# Fitting a minibinder to a HicB antitoxin

A lone tryptophan sits in a helix of our target, with a threonine beside it and a glycine and a methionine one turn along. That helix and the neighboring strands and loops make up the site. The target is a HicB family antitoxin from a type II toxin-antitoxin system of Erysipelotrichaceae, and its partner is a 76-residue minibinder.

Target sequence: MNQELNYYMNLSYRMEIVEDKDEGGYVLSYPDLPGCLTCSDSLDDLLELAKDAKETWISGMLEDGKEIPLPSDLRSYLGQFK

Starting binder: SAEMKVRAVLQNLANLPGSEVMQQLSEILSEELGLPLLKIAKIINEARELFKKVKAGKITKEETEAKIEEIMAMIN

Predicted starting complex, target first:
């Protein structure tokens, strides 16, 4: 279990950050991991919160025996159609 | 109602599969309640912390219910 968790934690999942200019704060989500998101008023601790959200999400999938989506890398596909 | 679905997930954190908790919450909050992204993320943060405490056995039933009511108030 810890080996599998570490494997996925070391994969390069795309993160998206959206700033809320009206209320203040930042939302970080993992597009390839549905429901895996967090937020903070400060960028300083956002990545640590993101790591915790991702660990919790992946641990839940592993606990249930569910397949975990691999990271998508759309940029690596941009030249494939030539 | 969508609010009742959120409460049901929160009240059954100990019994729900870990993979389903955050996915179900995010779907209900976004698709059925249409909440702003920041509010969804704030609710998910609180739910994640509650989930971890419930699974670790580090929270009483009374504390859990109080936290659930606090989270439900965030929806309104």
């Amino acid at each position: 279990m810890n080996q599998e968790l570490n494997y996925y934690m070391n994969l390069s999942y795309r993160m998206e950050i959206v700033e809320d200019k009206d209320e203040g704060g930042y939302v970080l989500s993992y597009p390839d991991l549905p429901g895996c998101l967090t937020c903070s008023d400060s960028l300083d601790d956002l990545l640590e919160l993101a790591k915790d959200a991702k660990e919790t999400w992946i641990s839940g999938m592993l606990e249930d025996g569910k397949e975990i989506p691999l990271p998508s890398d759309l940029r690596s596909y941009l030249g494939q159609f030539k | 109602s969508a609010e009742m679905k959120v409460r049901a997930v929160l009240q059954n954190l100990a019994n729900l599969p870990g993979s389903e908790v955050m996915q179900q919450l995010s779907e209900i909050l976004s698709e059925e309640l249409g909440l702003p992204l920041l509010k969804i993320a704030k609710i998910i943060n609180e739910a994640r912390e509650l989930f971890k405490k419930v699974k670790a056995g580090k929270i009483t039933k009374e504390e859990t219910e109080a936290k659930i009511e606090e989270i439900m108030a965030m929806i309104n």

Every structure and binding effect here is computed, and none is measured. Each mutant is built on the best design so far, the baseline, and judged against it. Residues belong to the binder unless marked as the target's.

## Along the target helix

The first mutant pairs R48K with K52M in binder helix 3. R48 hydrogen-bonds to the backbone of target L37 and rests against target A53 and T56, while K52 forms a salt bridge with target D52. Compared with the baseline, this binder shows a large loss of predicted affinity. It has no reliable docked position, so the damage cannot be assigned to either swap.

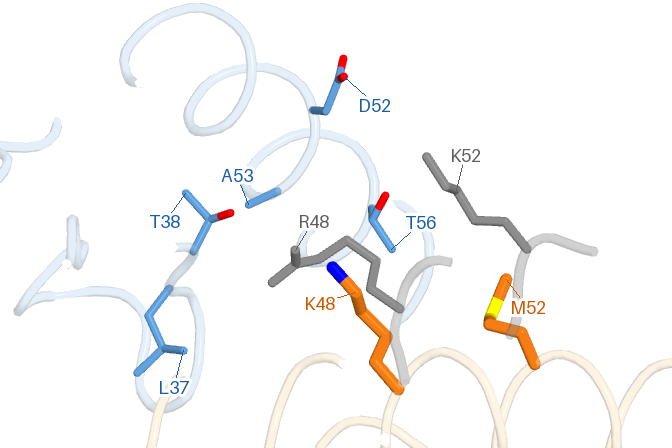
R48K and K52M near target L37, D52 and T56, with old side chains gray, new ones orange and target residues blue. In every panel, a dashed line is a polar contact in that particular model; the description keeps to bonds found in a majority of the models.

Next, R48N comes with S19F in helix 2, where the serine touches target M61 and hydrogen-bonds to target D64. The computed effect on binding is a steep reduction. Again the binder cannot be placed with confidence. Phenylalanine lacks serine's hydroxyl and asparagine lacks arginine's reach, and either could matter.

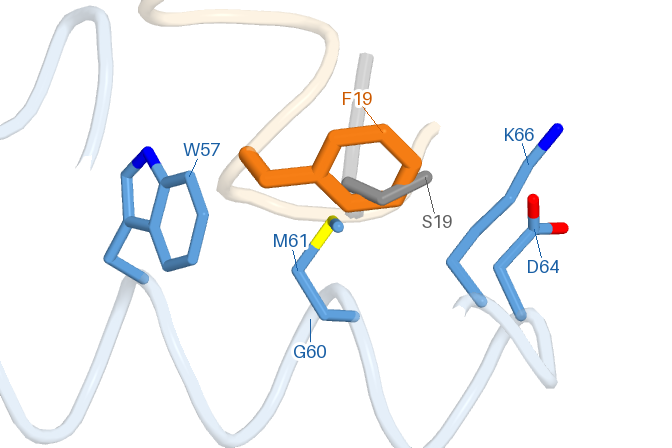
S19F beside target W57, M61 and D64.

G18Y puts a ring on helix 2 where glycine only grazes target G60 and D64. Predicted affinity is roughly maintained, and the baseline stays. The tyrosine lies against target T56, W57 and G60, and its backbone bonds to target D64. Other contacts shift, and F51 loses its hold on target T56, which may offset the gain.

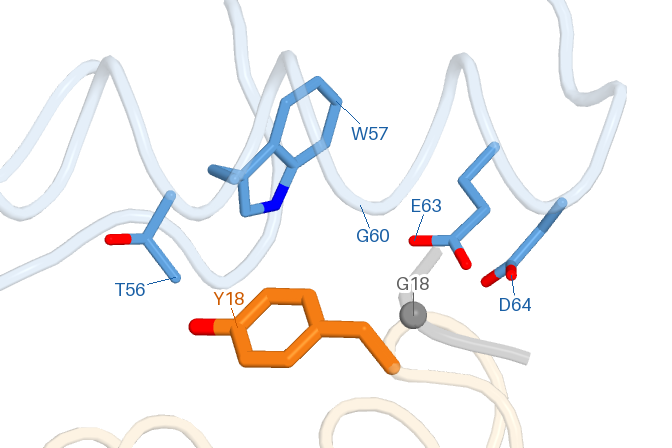
G18Y with target T56, W57, G60 and D64.

## The target strands and the helix beside them

L38H changes a helix 3 leucine that nestles against target D20, V27 and C39. Predicted affinity is diminished versus the baseline. Histidine hydrogen-bonds to target D20 and touches target E23, but leaves the other two residues. The polar bond seems a poor trade for nonpolar packing.

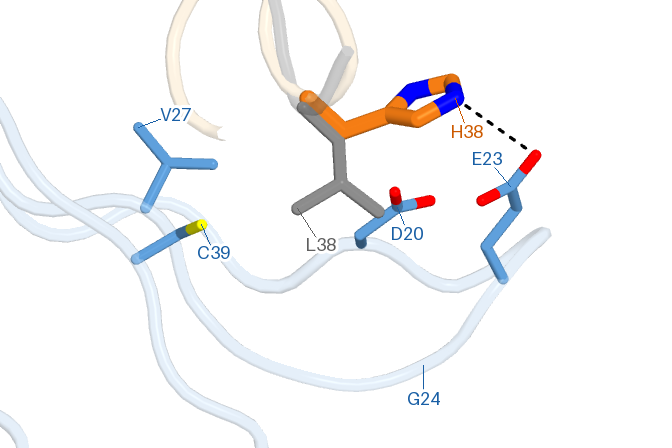
L38H among target D20, E23, V27 and C39.

L37I and F51L alter opposite ends of helix 3's contact face. Binder L37 covers target V18 and V27, and F51 leans on target T56. The pair severely compromises modelled affinity. Isoleucine retains only target V27, and L51 makes no lasting contact, so thinner packing at either end could be responsible.

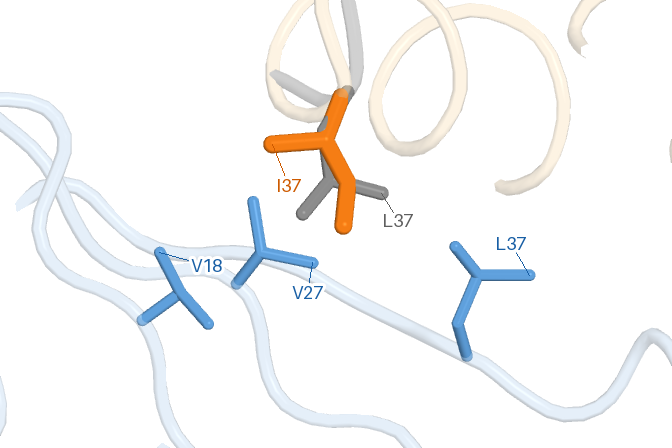
L37I facing target V18, V27 and L37.

I44R replaces a helix 3 isoleucine that sits against target L37. In the calculations, it appears to weaken binding greatly. No dependable complex emerges. A long, charged side chain is probably hard to accommodate against a nonpolar leucine.

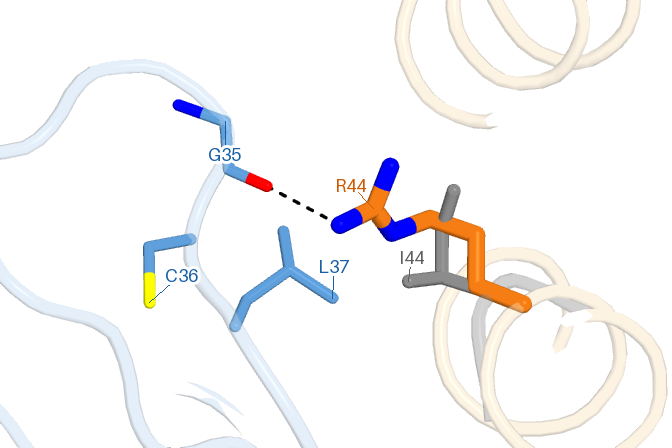
I44R near target G35, C36 and L37.

R48A, on its own, trims away the arginine that spans from the backbone of target L37 to target A53 and T56. Relative to the baseline, the mutant shows a large drop in predicted affinity. Its placement is uncertain, but this swap isolates R48 as important, plausibly because arginine offers both a stem for packing and a tip for hydrogen bonding.

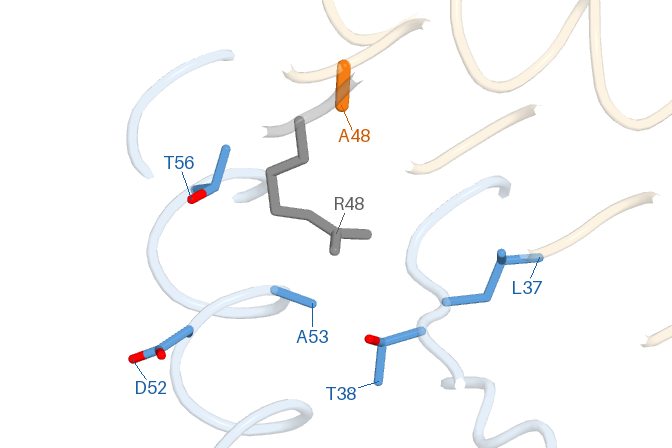
R48A with target L37, A53 and T56.

P17K and G18N change the loop into helix 2 and that helix's first turn. Both old residues skim target D64, and the glycine also skims target G60. The expected effect on binding is a sharp reduction. K17 meets target D64, N18 meets target G60 and K42 gains a salt bridge to target E23, while F51 leaves target T56. These contacts hardly explain the drop; the special backbone preferences of proline and glycine may be involved.

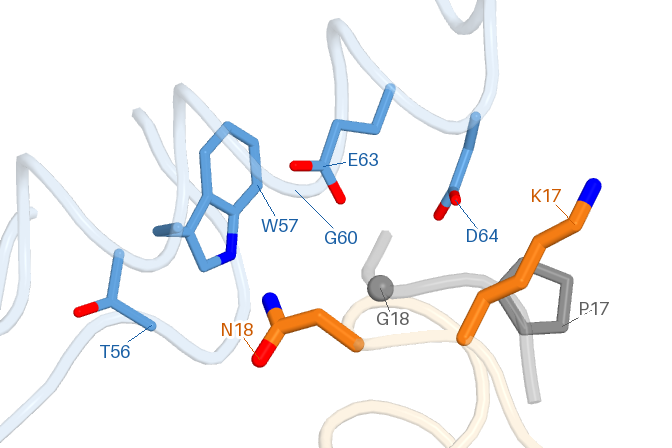
P17K and G18N beside target G60, E63 and D64.

L37S and E49N remove both the leucine covering target V18 and V27 and a helix 3 negative charge close to target D52. Predicted affinity decreases. Serine scarcely reaches target V27, and N49 has no steady partner. Any relief from repulsion seems too small to repay the lost packing.

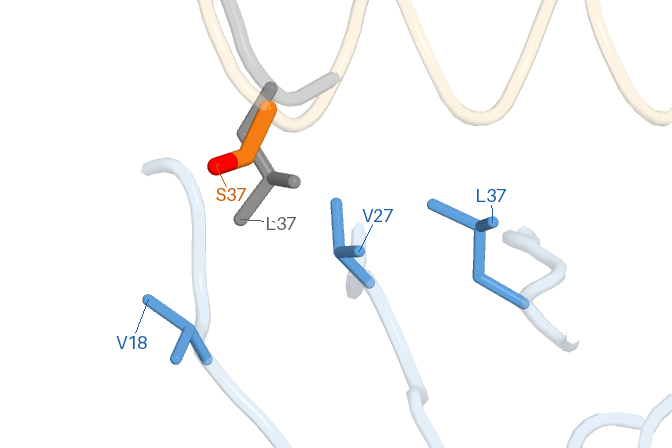
L37S opposite target V18 and V27.

L38K puts a charge in place of the leucine on target D20, V27 and C39. Computed affinity falls below the baseline's. Lysine keeps all three contacts, bonds to the backbone of target G24 and forms a salt bridge with target D41, so contacts alone do not explain the loss. As with histidine, pulling a polar group out of water may cost more than its new bonds return.

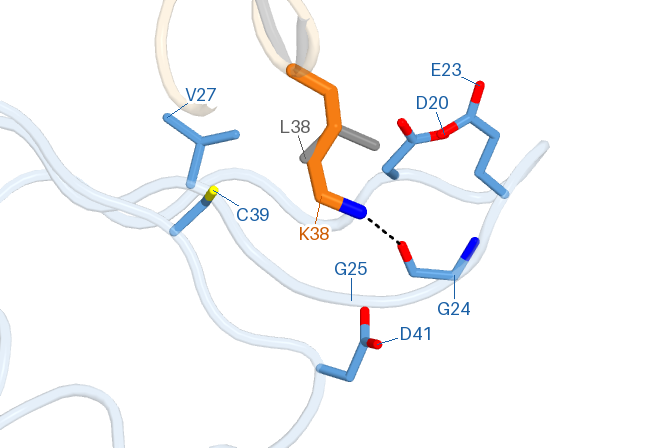
L38K among target D20, G24, V27, C39 and D41.

## Binder helix 2 and its surroundings

Still on the starting design, S19Y and M22S both alter helix 2. S19 contacts target M61 and D64, while M22 only brushes target G35. Together the swaps boost predicted affinity, and both enter the baseline. Y19 spreads across target W57, G60, M61, D64 and K66 while keeping a hydrogen bond to that aspartate. S22 and Q23 bond to the backbone of target G35 and P34 respectively, and P17 settles onto target G60. The broad ring and the new loop bonds could both contribute.

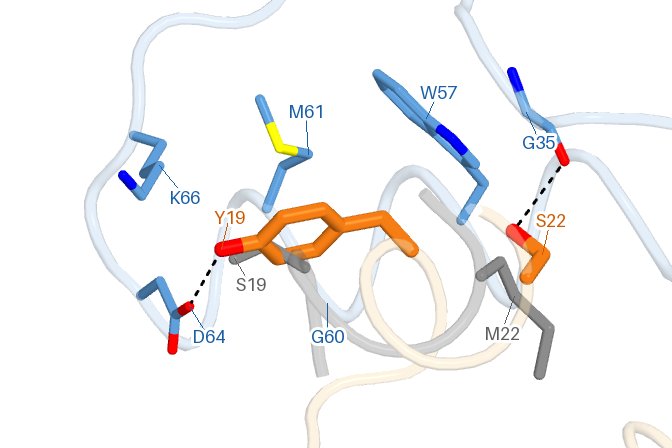
S19Y and M22S with target G35, W57, M61 and D64.

P17G and S22M then remove the proline resting on target G60 and D64 and the serine bonded to target G35. In the model, the pair appears about neutral, and it is not kept. G17 loses steady contact, but M22 now reaches target T56 and W57, and R48 gains bonds to target T38 and D52. With Y19 present, S22 looks dispensable, though gains may be masking losses.

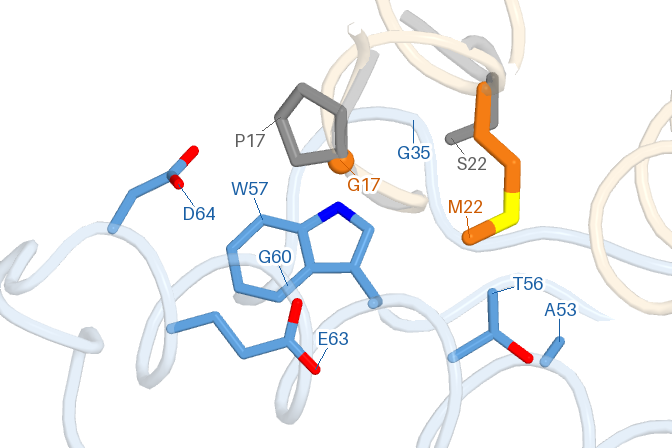
P17G and S22M near target G35, T56, W57 and G60.

Q23Y and L37V replace the glutamine bonded to target P34 and the leucine spanning target V18 and V27. Against the baseline, this binder shows a heavy loss of computed affinity. Y23 hardly meets the proline, and valine reaches only target V27. Every replacement so far for binder L37 loses target V18, which suggests that leucine's reach matters, although each comes with a second swap.

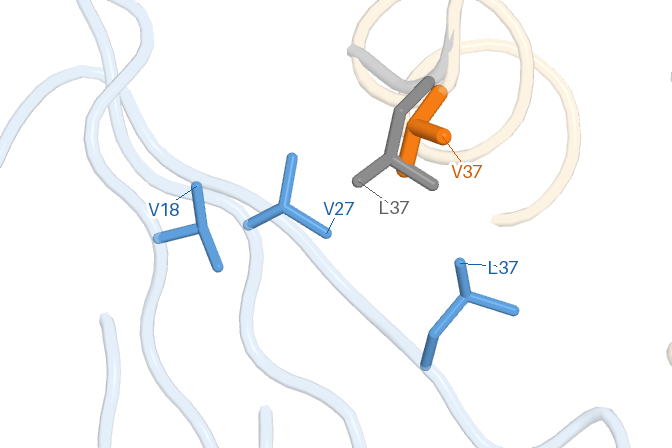
L37V facing target V18, V27 and L37.

G18Y returns, now beside Y19, replacing a glycine in faint contact with target T56 and G60. The predicted effect is an improvement, and Y18 joins the baseline. Its ring lies on target T56 and W57. Meanwhile R48 trades its backbone bond with target L37 for a hydrogen bond to target T38 and a salt bridge with target D52. F51 keeps its contact this time, which may help explain why a previously neutral swap pays off among new neighbors.

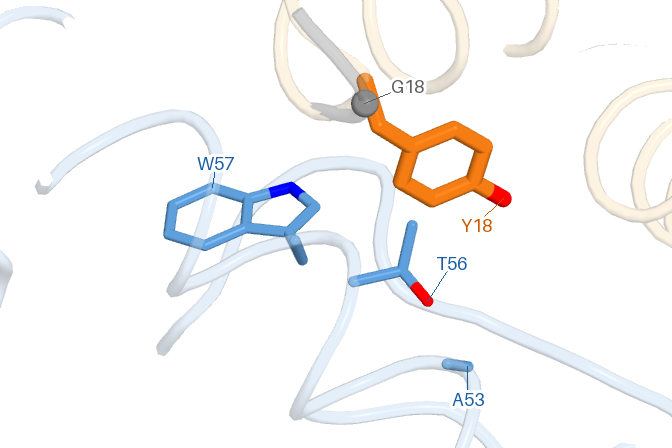
G18Y against target A53, T56 and W57.

## Polar side chains at the interface

N45V replaces a helix 3 asparagine that hydrogen-bonds to target T38 and the backbone of target C39. Modelled affinity is essentially maintained, and the baseline keeps N45. Valine sits against target T38 without either bond, while R48 regains its bond to target L37, perhaps compensating.

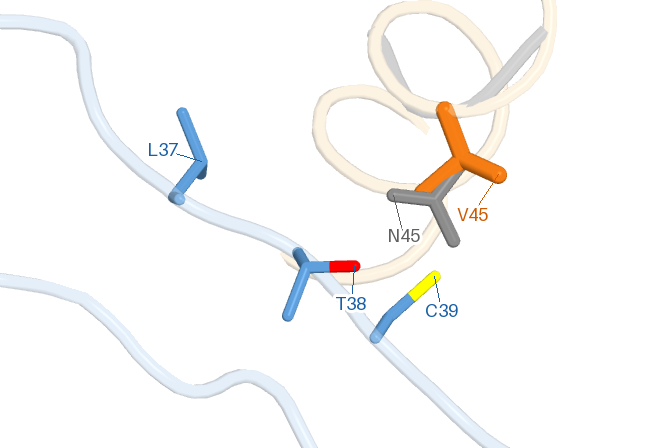
N45V beside target L37, T38 and C39.

E20V removes a helix 2 glutamate lying near the like charge of target D64. Predicted affinity stays about level with the baseline, and the swap is set aside. Valine finds no stable contact, and Q23 loses its packing on target P34. The repulsion may be mild to begin with, or its removal may be offset.

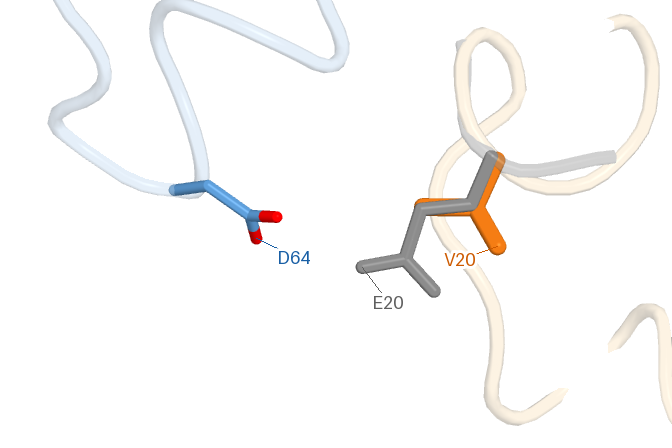
E20V near target D64.

## What this target wants

The best design carries G18Y, S19Y and M22S, and it is predicted to bind far better than the start.

Final binder: SAEMKVRAVLQNLANLPYYEVSQQLSEILSEELGLPLLKIAKIINEARELFKKVKAGKITKEETEAKIEEIMAMIN

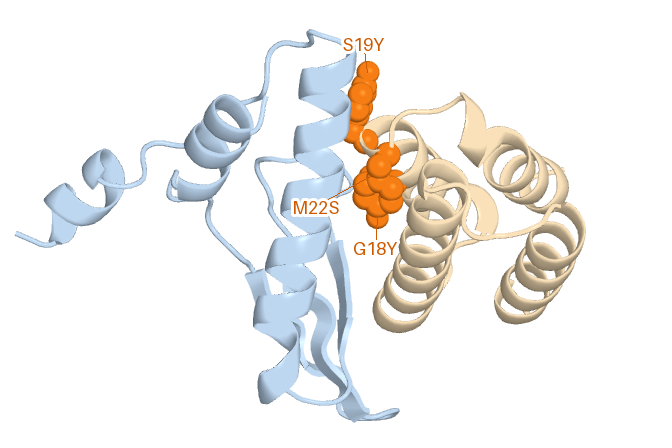
The whole final complex, with the target pale blue, the binder pale orange and the side chains changed from the start as orange spheres.

On helix 2, the predictions favor tyrosines at 18 and 19, covering target W57 and its neighbors, with Y19 also bonding to target D64. Y18 helps only once Y19 and S22 are in place. S22 and Q23 hydrogen-bond to the backbone of the target loop, though neither is tested alone.

On helix 3, they favor arginine at 48, bridging the target's strand and helix, and nonpolar side chains against the strands: leucine at 38, isoleucine at 44 and probably leucine at 37. P17, F51 and K52 are sensible to keep, on the evidence of paired swaps only. Positions 20 and 45 tolerate valine.

The predictions argue against shortening R48 or putting polar or charged groups on the nonpolar strand patch, even when those groups add a hydrogen bond or a salt bridge.